Swapping residues in an antibody against a Cry22Aa Ig-like domain protein

The starting design is an antibody Fv that sits against the strands and an adjoining loop of its target, a pesticidal crystal protein Cry22Aa Ig-like domain-containing protein from an unclassified Carnobacterium. All structures and binding outcomes here are computed, not measured.

Target: MEKTFQTNELTTPVIEAGNIELRVGESYDLLVGVTAVDSSGKDISRELEVENGIDVHKEGIYSVHYSIRDSSGCKVTKTVRAKVS

Starting design: VH: EVQLQESGPSLVKPSQTLSLTCSVTGDSVTSSGWSWIRKFPGNKLEYMGYISGKGNTYYHPSLKSRISITRDTSKNQHYLQLSSVTTEDTATYYCANDNLSYWGEGTLVTVSA VL: DIVLTQSPATLSVTPGDSVSLSCRASQSIETVLHWYQQKSHESPRLLIKYATLLQSGIPSRFSGSGSGTDFTLSINSVETEDFGMYFCQQEKSSPFTFGGGTKLEIK

The predicted pose of the binder on its target:
């Protein structure tokens, strides 16, 4: 995943996200509780993008992909599960 | 719906700068990122770089010394400049949004003496 | 750079056949692989993101699978409008790279 040999205090962001539990038909916001920080500890969560195929009206397991680009254009991703039940 | 359209010269001489414009409708150049991709003869695709909604750029390492991607927010356009071109830069050039879900029609640029 | 090797280079089929197109990465790209279709005289069209996420407006006969280094695009019951080039692309590591393509053609 890393494509540069920079130190941990440099440019690699970290995405913090957990698996998601939803009830059928529930209103939700996939960015709640999800954060991203750069290697200096700066909160860059406003830059997060999220992609998913959740149909909240259909029970199932879905993948949710959070992403953010680092300063080199490399996409850093974190994939979690969303369960609709 | 987002629409993208490339424009610029179809013929460029070696050593000159290739300059292309991408006109965006249906979205703002400041609200998302925008990419340039080219397709060489023989169906080889190369991701050239992008400009983010905030104006940050990424460039393919092999192009970094010759490429510039910029934007004009008042015209809702973004631009590709590629300097010191050779015949190996002959390709169809596409602009696209950052996640490559919307592509322009493409414009063939031939580099020839 | 991460090399994406697509196989076969050409796949000749009759409409109605079901097919699978392969993309293999030179190192793990997790699930950060996307599929595009390009028909003659058209721009590329995004079909699938993140190996499996079918994009809006894409027929359900298209599906994707795989993770790590081995990925497959499947077309169930090929239709005449499906003929053309198919490319995979990785966005895990810069430079972002495309595969060499698979040509799907009528037999």
């Amino acid at each position: 995943m890393e494509k540069t040999f920079q130190t941990n205090e440099l440019t690699t962001p970290v995405i913090e996200a957990g698996n998601i539990e939803l009830r059928v038909g529930e209103s939700y916001d996939l960015l709640v509780g999800v954060t991203a920080v750069d290697s200096s500890g700066k909160d860059i969560s406003r830059e997060l993008e999220v992609e998913n195929g959740i149909d909240v009206h259909k029970e199932g397991i879905y993948s949710v992909h959070y992403s953010i680009r680092d300063s080199s254009g490399c996409k850093v991703t974190k994939t979690v599960r969303a369960k609709v039940s | 719906e987002v629409q993208l359209q490339e424009s610029g010269p179809s013929l460029v001489k070696p050593s000159q700068t290739l300059s292309l414009t991408c006109s965006v409708t249906g979205d703002s150049v400041t609200s998302s990122g925008w990419s340039w991709i080219r397709k060489f003869p023989g169906n080889k695709l190369e991701y050239m770089g992008y400009i983010s909604g905030k104006g940050n750029t990424y460039y393919h390492p092999s192009l970094k010394s010759r490429i510039s991607i910029t934007r004009d927010t008042s015209k809702n356009q973004h631009y590709l400049q590629l300097s010191s071109v050779t015949t190996e830069d002959t390709a169809t050039y596409y602009c696209a949004n950052d996640n490559l879900s919307y592509w322009g029609e493409g414009t063939l640029v031939t580099v020839s003496a | 750079d991460i090399v994406l090797t697509q196989s076969p280079a050409t796949l000749s089929v009759t409409p109605g056949d079901s097919v699978s197109l392969s993309c293999r990465a030179s190192q793990s790209i997790e699930t950060v692989l996307h599929w595009y279709q390009q028909k003659s005289h058209e721009s590329p069209r995004l079909l699938i993101k993140y190996a499996t996420l079918l994009q809006s407006g894409i027929p359900s006969r298209f599906s994707g699978s795989g993770s790590g280094t081995d990925f497959t695009l499947s077309i169930n019951s090929v239709e005449t409008e499906d003929f053309g080039m198919y490319f995979c692309q990785q966005e895990k590591s810069s430079p972002f790279t495309f595969g060499g393509g698979t040509k799907l053609e009528i037999k």

Binder residues are marked HC (heavy chain) or LC (light chain), and unmarked residues belong to the target. Numbering is sequential along each chain.

Charge pairs link LC Glu91 to Arg69 and Lys75, HC Asp98 to Arg69, HC Lys54 to Glu47, and LC Lys49 to Glu51. Aromatic rings supply much of the packing. LC Tyr50 lies over Glu51, His65 and Thr77, HC Tyr50 over Arg69, HC Tyr58 over Ser72 and Gly73, and LC Phe96 over Arg69, Gly73 and Cys74. This design is the first incumbent, the best so far, from which each new design is made and against which it is judged.

Does swapping HC Tyr50 to Trp, LC Tyr50 to Pro and LC Glu91 to Pro make the association less stable?

Prediction: Yes, far less stable. No reliable pose emerges, so the new contacts are unknown. Proline offers neither the broad ring of LC Tyr50 nor the charge that LC Glu91 presents to Arg69 and Lys75, which are plausible costs, though no swap is isolated.

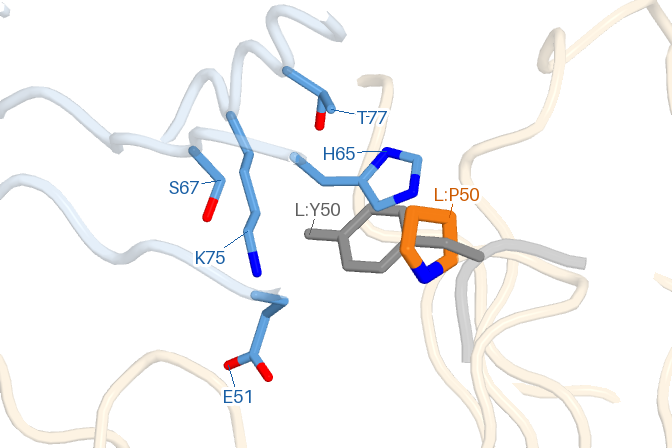
LC Tyr50 to Pro near Glu51, His65 and Thr77, with the old side chain gray, the new one orange and target residues blue. Each close-up shows one of several predicted models, with close polar atoms joined by dashes; the text goes by what most predictions agree on, which may be fewer bonds.

Does swapping LC Phe96 to Leu make this a better binder?

Prediction: Yes, it does. The smaller CDR-L3 side chain keeps Cys74 but leaves Arg69 and Gly73. LC Glu91 gains a backbone-to-backbone hydrogen bond with Lys75, and LC Ser94 bonds to the Ser72 backbone, although LC Lys49 loses its salt bridge. Less bulk may let the loop settle against the target's main chain. This design becomes the incumbent.

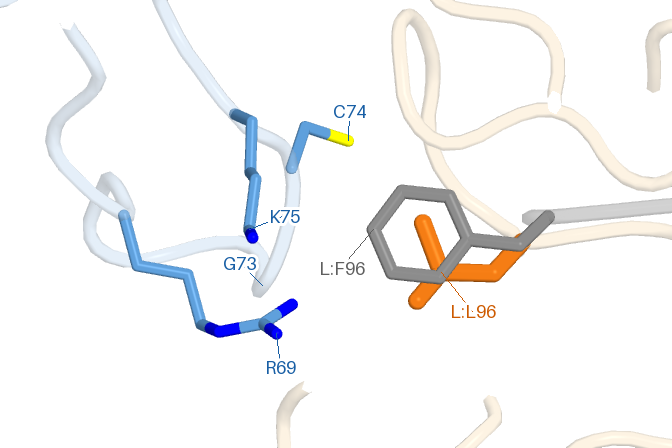
LC Phe96 to Leu beside Arg69, Gly73, Cys74 and Lys75.

How would swapping LC Thr31 to Glu and LC Glu91 to Asp change engagement with the target?

Prediction: It weakens engagement. In CDR-L1, where threonine only grazes Thr79, LC Glu31 bonds to Ser63, rests on His65 and pairs with Arg81. But in the shifted pose, LC Asp91 pairs with Lys75 and misses Arg69. Shortening that acid may cost more than the new contacts repay.

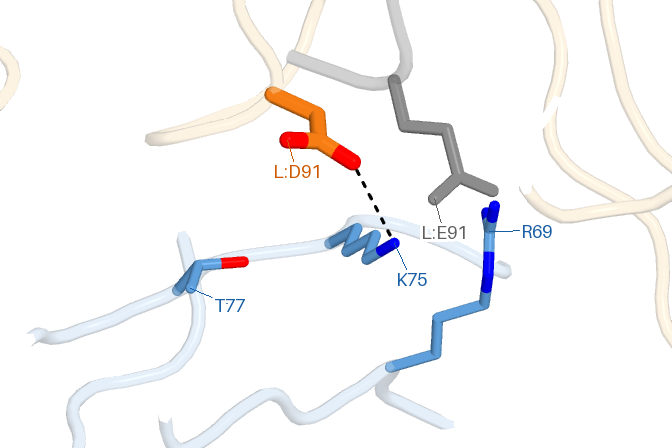
LC Glu91 to Asp with Arg69, Lys75 and Thr77.

Does swapping LC Val32 to Ala and LC Lys92 to Arg make the association less stable?

Prediction: Yes, much less stable. In the incumbent, LC Val32 brushes Lys75 and Thr77, and LC Lys92 brushes Cys74 and Lys75. The new design cannot be placed with confidence, and such light contacts do not explain so large a loss.

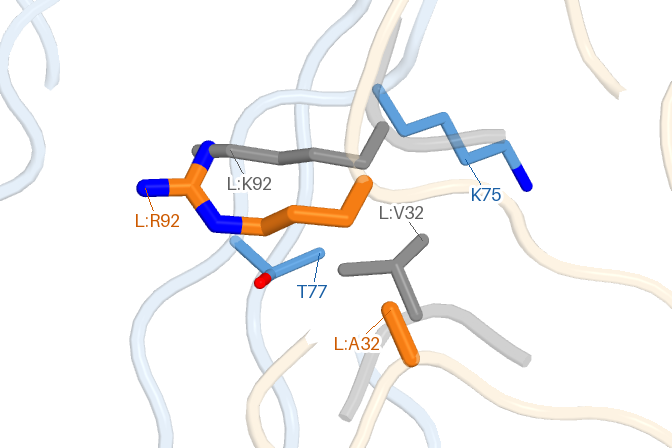
LC Lys92 to Arg and LC Val32 to Ala near Lys75 and Thr77.

Does swapping HC Tyr50 to Ala and LC Tyr50 to Trp make this a better binder?

Prediction: No, a worse one. Alanine in CDR-H2 hardly reaches Arg69. As the pose shifts, tryptophan in CDR-L2 still covers Glu51 and His65 but loses Thr77 and the hydrogen bond that LC Tyr50 makes to Ser67. Either tyrosine's removal could account for the decline.

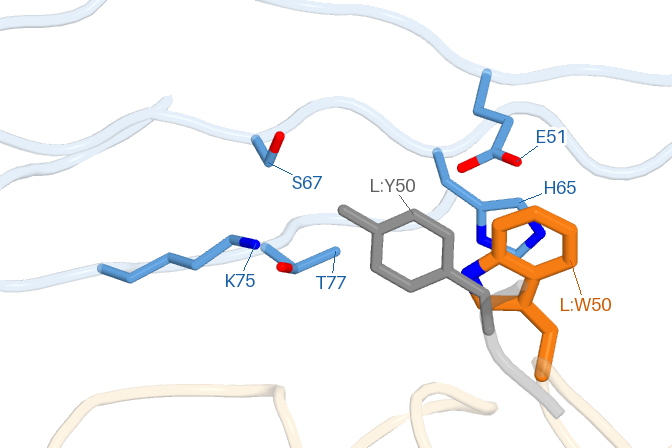
LC Tyr50 to Trp among Glu51, His65, Ser67 and Thr77.

How would swapping HC Gly53 to Ser, HC Asn99 to Ser and LC Glu91 to Asp change engagement?

Prediction: It weakens engagement. HC position 53 has no lasting contact before or after, and HC position 99 gives up only faint ones with Glu49, Glu51 and Lys75. The binder shifts, and LC Asp91 again holds Lys75 without Arg69, making the shorter acid the likeliest cause.

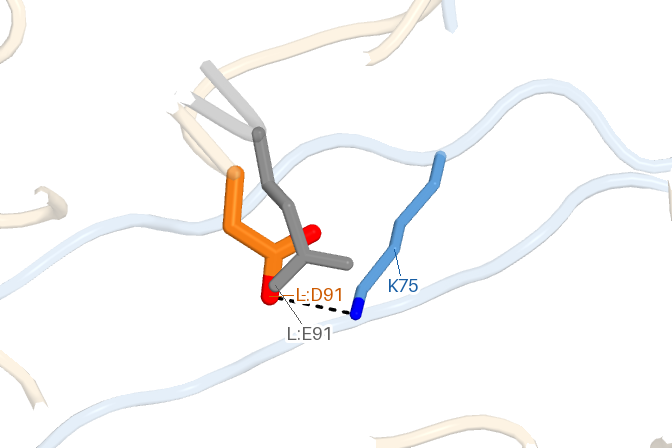
LC Glu91 to Asp beside Lys75, with the old binder laid onto the new pose.

Does swapping HC Tyr58 to Ser, LC Tyr50 to Phe and LC Ser93 to Lys destabilize the association?

Prediction: Yes, greatly. HC Ser58 retains Gly73 but loses Ser72. LC Phe50, lacking a hydroxyl, loses the Ser67 bond and also comes off Thr77. LC position 93 trades a glancing contact with Cys74 for one with Lys75, bringing like charges together. All three swaps may contribute.

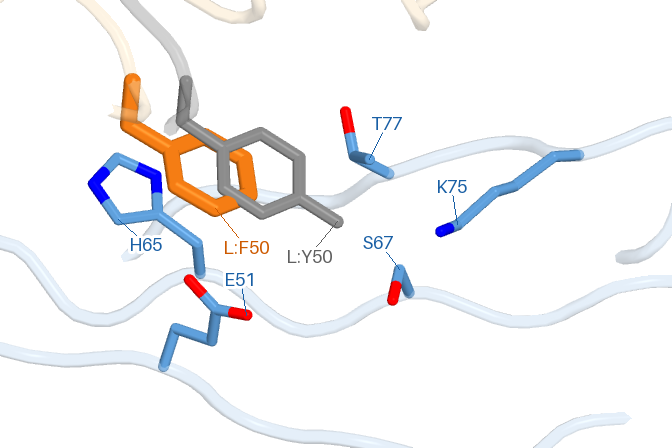
LC Tyr50 to Phe with Glu51, His65, Ser67 and Thr77.

Does swapping HC Asn99 to Asp, LC Val32 to Ala and LC Glu91 to Asp make this a better binder?

Prediction: No, a far worse one. With no dependable pose, only the old contacts offer clues. HC Asn99 lies near Glu49 and Glu51, which might repel an aspartate. The other swaps trim a light contact with Lys75 and Thr77 and shorten the acid linking Arg69 and Lys75.

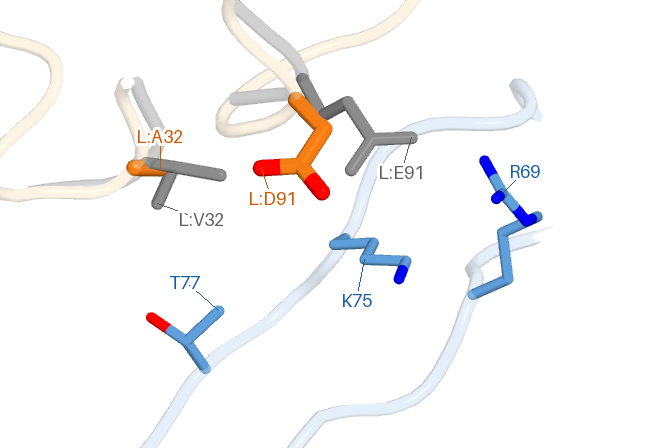
LC Glu91 to Asp and LC Val32 to Ala near Arg69, Lys75 and Thr77, laid onto the earlier design's pose.

How would swapping HC Val29 to Ile and LC Lys92 to Leu change engagement?

Prediction: Engagement weakens. HC position 29 stays out of steady contact, and LC Leu92 skims Cys74 and Lys75 as lysine does. Elsewhere, LC Ser94 loses its bond to Ser72 while LC Lys49 regains its salt bridge. The swapped residues' own contacts leave the outcome unexplained.

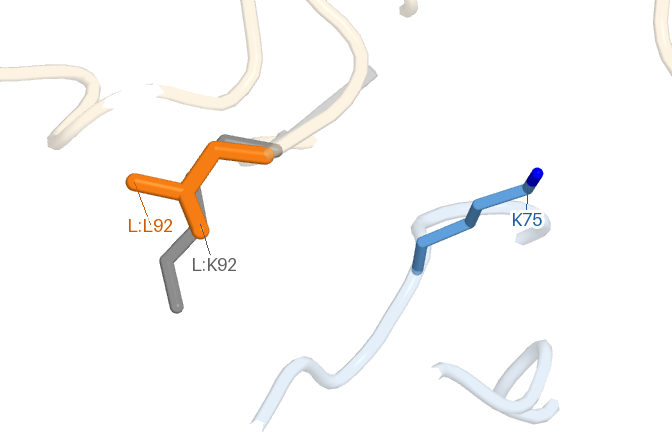
LC Lys92 to Leu next to Lys75.

Does swapping HC Tyr50 to Asp, LC Thr31 to Pro and LC Ser93 to Phe make the association less stable?

Prediction: Yes, it becomes less stable. HC Asp50 replaces packing against Arg69 with a salt bridge, while LC Pro31 and LC Phe93, at positions previously in faint contact, press on Thr79 and Val76 respectively. The pose shifts too. An added charge pair may not repay a lost ring, since charged groups must shed water to meet, but the swaps are not separated.

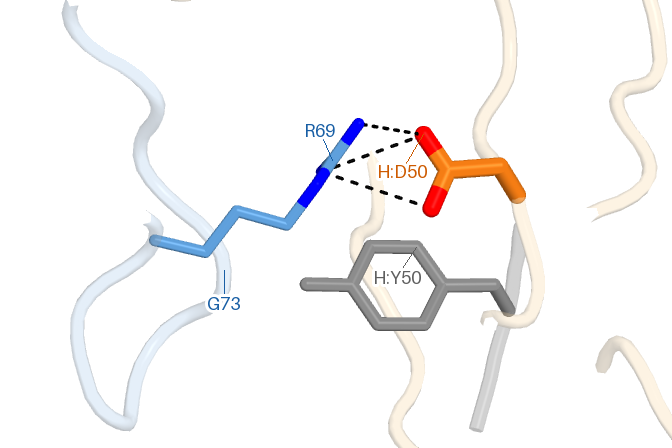
HC Tyr50 to Asp by Arg69 and Gly73.

Does swapping HC Tyr58 to Arg, LC Thr31 to Ser and LC Val32 to Ile improve the binder?

Prediction: No, it makes it worse. HC Arg58 bonds to Ser72 and leans on Cys74, replacing the ring over Ser72 and Gly73. LC Ser31 loses a faint touch on Thr79, and LC Ile32 meets Thr77 more fully than valine. A flat ring may suit this target loop better than a flexible chain, though the LC swaps could share the blame.

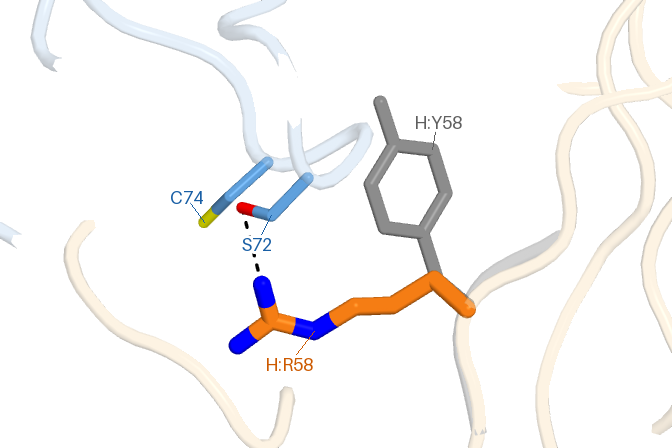
HC Tyr58 to Arg near Ser72 and Cys74, with the old binder laid onto the new pose.

How would swapping LC Ser94 to Gln change engagement?

Prediction: It weakens engagement. Glutamine rests against Cys74 but gives up serine's bond to the Ser72 backbone. LC Leu96 loses Cys74, HC Tyr58 loses Gly73, and LC Glu91 loses its backbone bond with Lys75. The longer side chain appears to crowd its neighbours off the target.

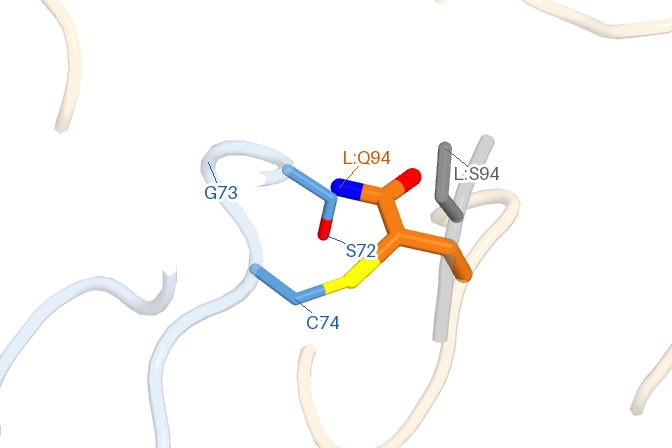
LC Ser94 to Gln beside Ser72, Gly73 and Cys74.

Does swapping LC Glu91 to Asp, on its own, make the association less stable?

Prediction: Yes, far less stable. Aspartate keeps the packing and backbone bond with Lys75, but the salt bridges to Arg69 and Lys75 disappear. The charge is the same and the side chain one methylene shorter, so reach seems to matter. Two earlier designs with this swap keep the Lys75 bridge in shifted poses, perhaps explaining their milder losses.

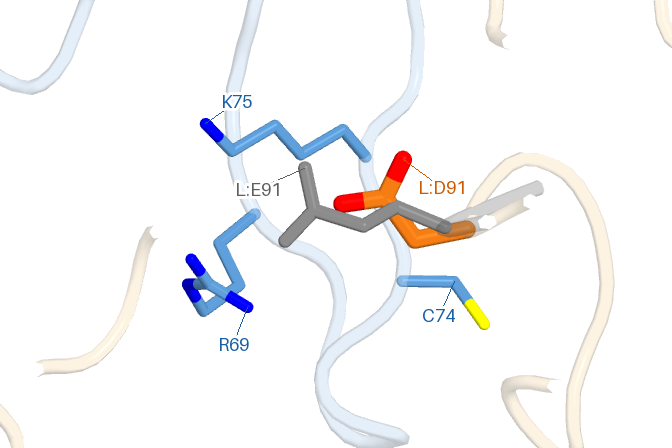
LC Glu91 to Asp with Arg69, Cys74 and Lys75.

Does swapping HC Tyr58 to Asp and LC Lys49 to Arg make this a better binder?

Prediction: No, a much worse one. There is no trustworthy pose to inspect. Aspartate removes the ring covering Ser72 and Gly73, and arginine enlarges a framework residue that lies against Glu51 and near the like-charged Lys75. Either could spoil the fit.

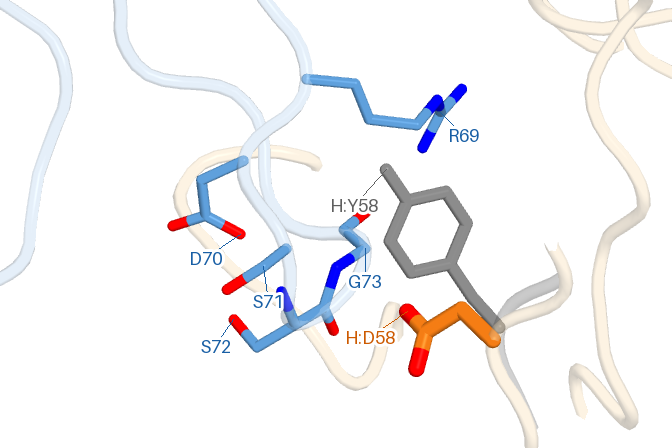
HC Tyr58 to Asp near Ser71, Ser72 and Gly73, laid onto the earlier design's pose.

How would swapping LC Thr31 to Glu, LC Val32 to Ala and LC Lys92 to Arg change engagement?

Prediction: It strengthens engagement. All three positions begin with marginal contacts. In a shifted pose, LC Glu31 bonds to Ser63 and lies against His65 and Thr79, LC Arg92 bonds to the Thr77 backbone, and LC Ala32 just grazes Thr77. LC Glu30 also gains a bond to the Thr79 backbone. The same design without LC Glu31 fares far worse, so glutamate makes the difference in this setting, perhaps by anchoring the new pose. All three swaps pass into the new incumbent.

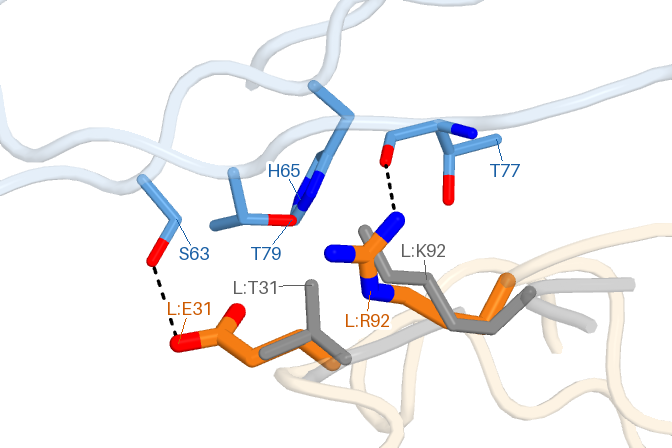
LC Thr31 to Glu and LC Lys92 to Arg with Ser63, His65, Thr77 and Thr79, the old binder laid onto the new pose.

Does swapping HC Val29 to Ile and LC Ser93 to Val make the association less stable?

Prediction: No, it becomes more stable. HC position 29 still makes no lasting contact. LC Val93 brushes Lys75 and Val76 as serine does, and now Thr12 as well. Valine favors an extended backbone and might steady CDR-L3, but the contacts explain little and neither swap can take sole credit. Both are carried forward.

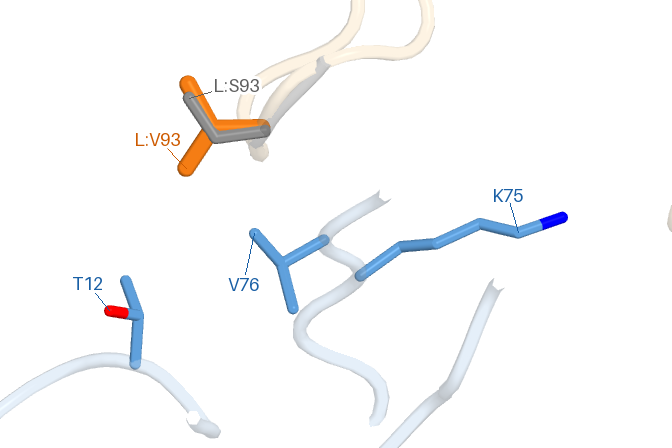
LC Ser93 to Val near Thr12, Lys75 and Val76.

Does swapping HC Tyr58 to Phe, LC Glu91 to Leu and LC Ser94 to Arg make this a better binder?

Prediction: No, a far worse one. Its placement is uncertain. Leucine cannot reproduce the salt bridge to Lys75, and arginine probably crowds the spot where LC Ser94 now meets Cys74 and bonds to the Lys75 backbone. The effect of taking the hydroxyl from HC Tyr58, over Gly73 and Cys74, cannot be separated out.

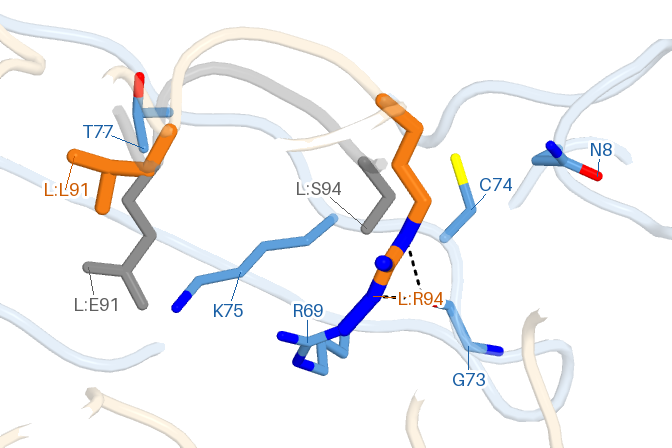
LC Ser94 to Arg and LC Glu91 to Leu among Arg69, Cys74, Lys75 and Thr77.

How would swapping LC Tyr50 to Leu and LC Ser94 to Trp change engagement?

Prediction: It weakens engagement sharply, and no convincing pose is found. Leucine lacks the flat face that spans Glu51, His65 and Thr77, while tryptophan is probably too large for serine's place beside Cys74 and Lys75. The incumbent stands.

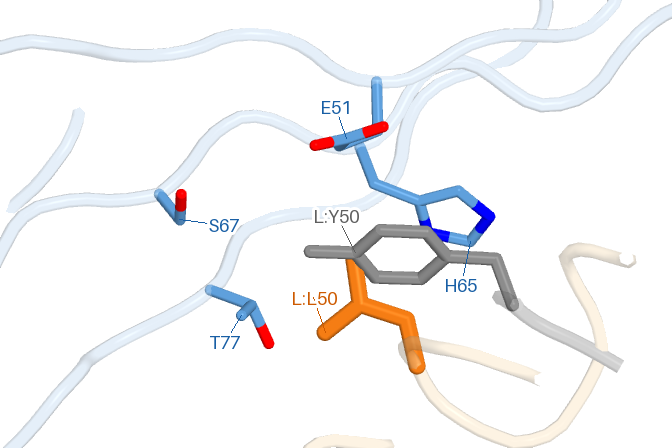
LC Tyr50 to Leu with Glu51, His65, Ser67 and Thr77.

The best design overall carries HC Val29 to Ile, LC Thr31 to Glu, LC Val32 to Ala, LC Lys92 to Arg, LC Ser93 to Val and LC Phe96 to Leu. It is predicted to bind far better than the start, with a confidently modelled interface.

Final design: VH: EVQLQESGPSLVKPSQTLSLTCSVTGDSITSSGWSWIRKFPGNKLEYMGYISGKGNTYYHPSLKSRISITRDTSKNQHYLQLSSVTTEDTATYYCANDNLSYWGEGTLVTVSA VL: DIVLTQSPATLSVTPGDSVSLSCRASQSIEEALHWYQQKSHESPRLLIKYATLLQSGIPSRFSGSGSGTDFTLSINSVETEDFGMYFCQQERVSPLTFGGGTKLEIK

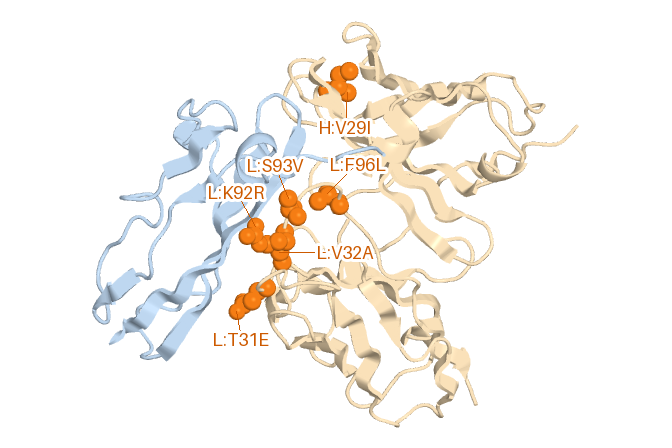
The whole final complex, target pale blue and binder pale orange, with side chains that differ from the start as orange spheres.

The predictions favor a binder that hydrogen bonds along the target's strand backbone, with LC Ser94 at Lys75, LC Arg92 at Thr77 and LC Glu30 at Thr79. They favor long acidic side chains at LC position 91, pairing with Lys75, and at LC position 31, reaching Ser63, His65 and Arg81. Leucine is preferred to phenylalanine at LC position 96. Tyrosines supply the packing, LC Tyr50 over Glu51, His65 and Thr77, and HC Tyr50 and HC Tyr58 around Arg69, Gly73 and Cys74. Salt bridges from HC Asp98 to Arg69 and from LC Lys49 to Glu51 support them.

The predictions argue against shortening or neutralizing LC Glu91, enlarging LC Ser94, or introducing LC Ala32 and LC Arg92 without LC Glu31. They also favor keeping the three tyrosines, since every design that replaces one fares worse, although none of those swaps is tried alone.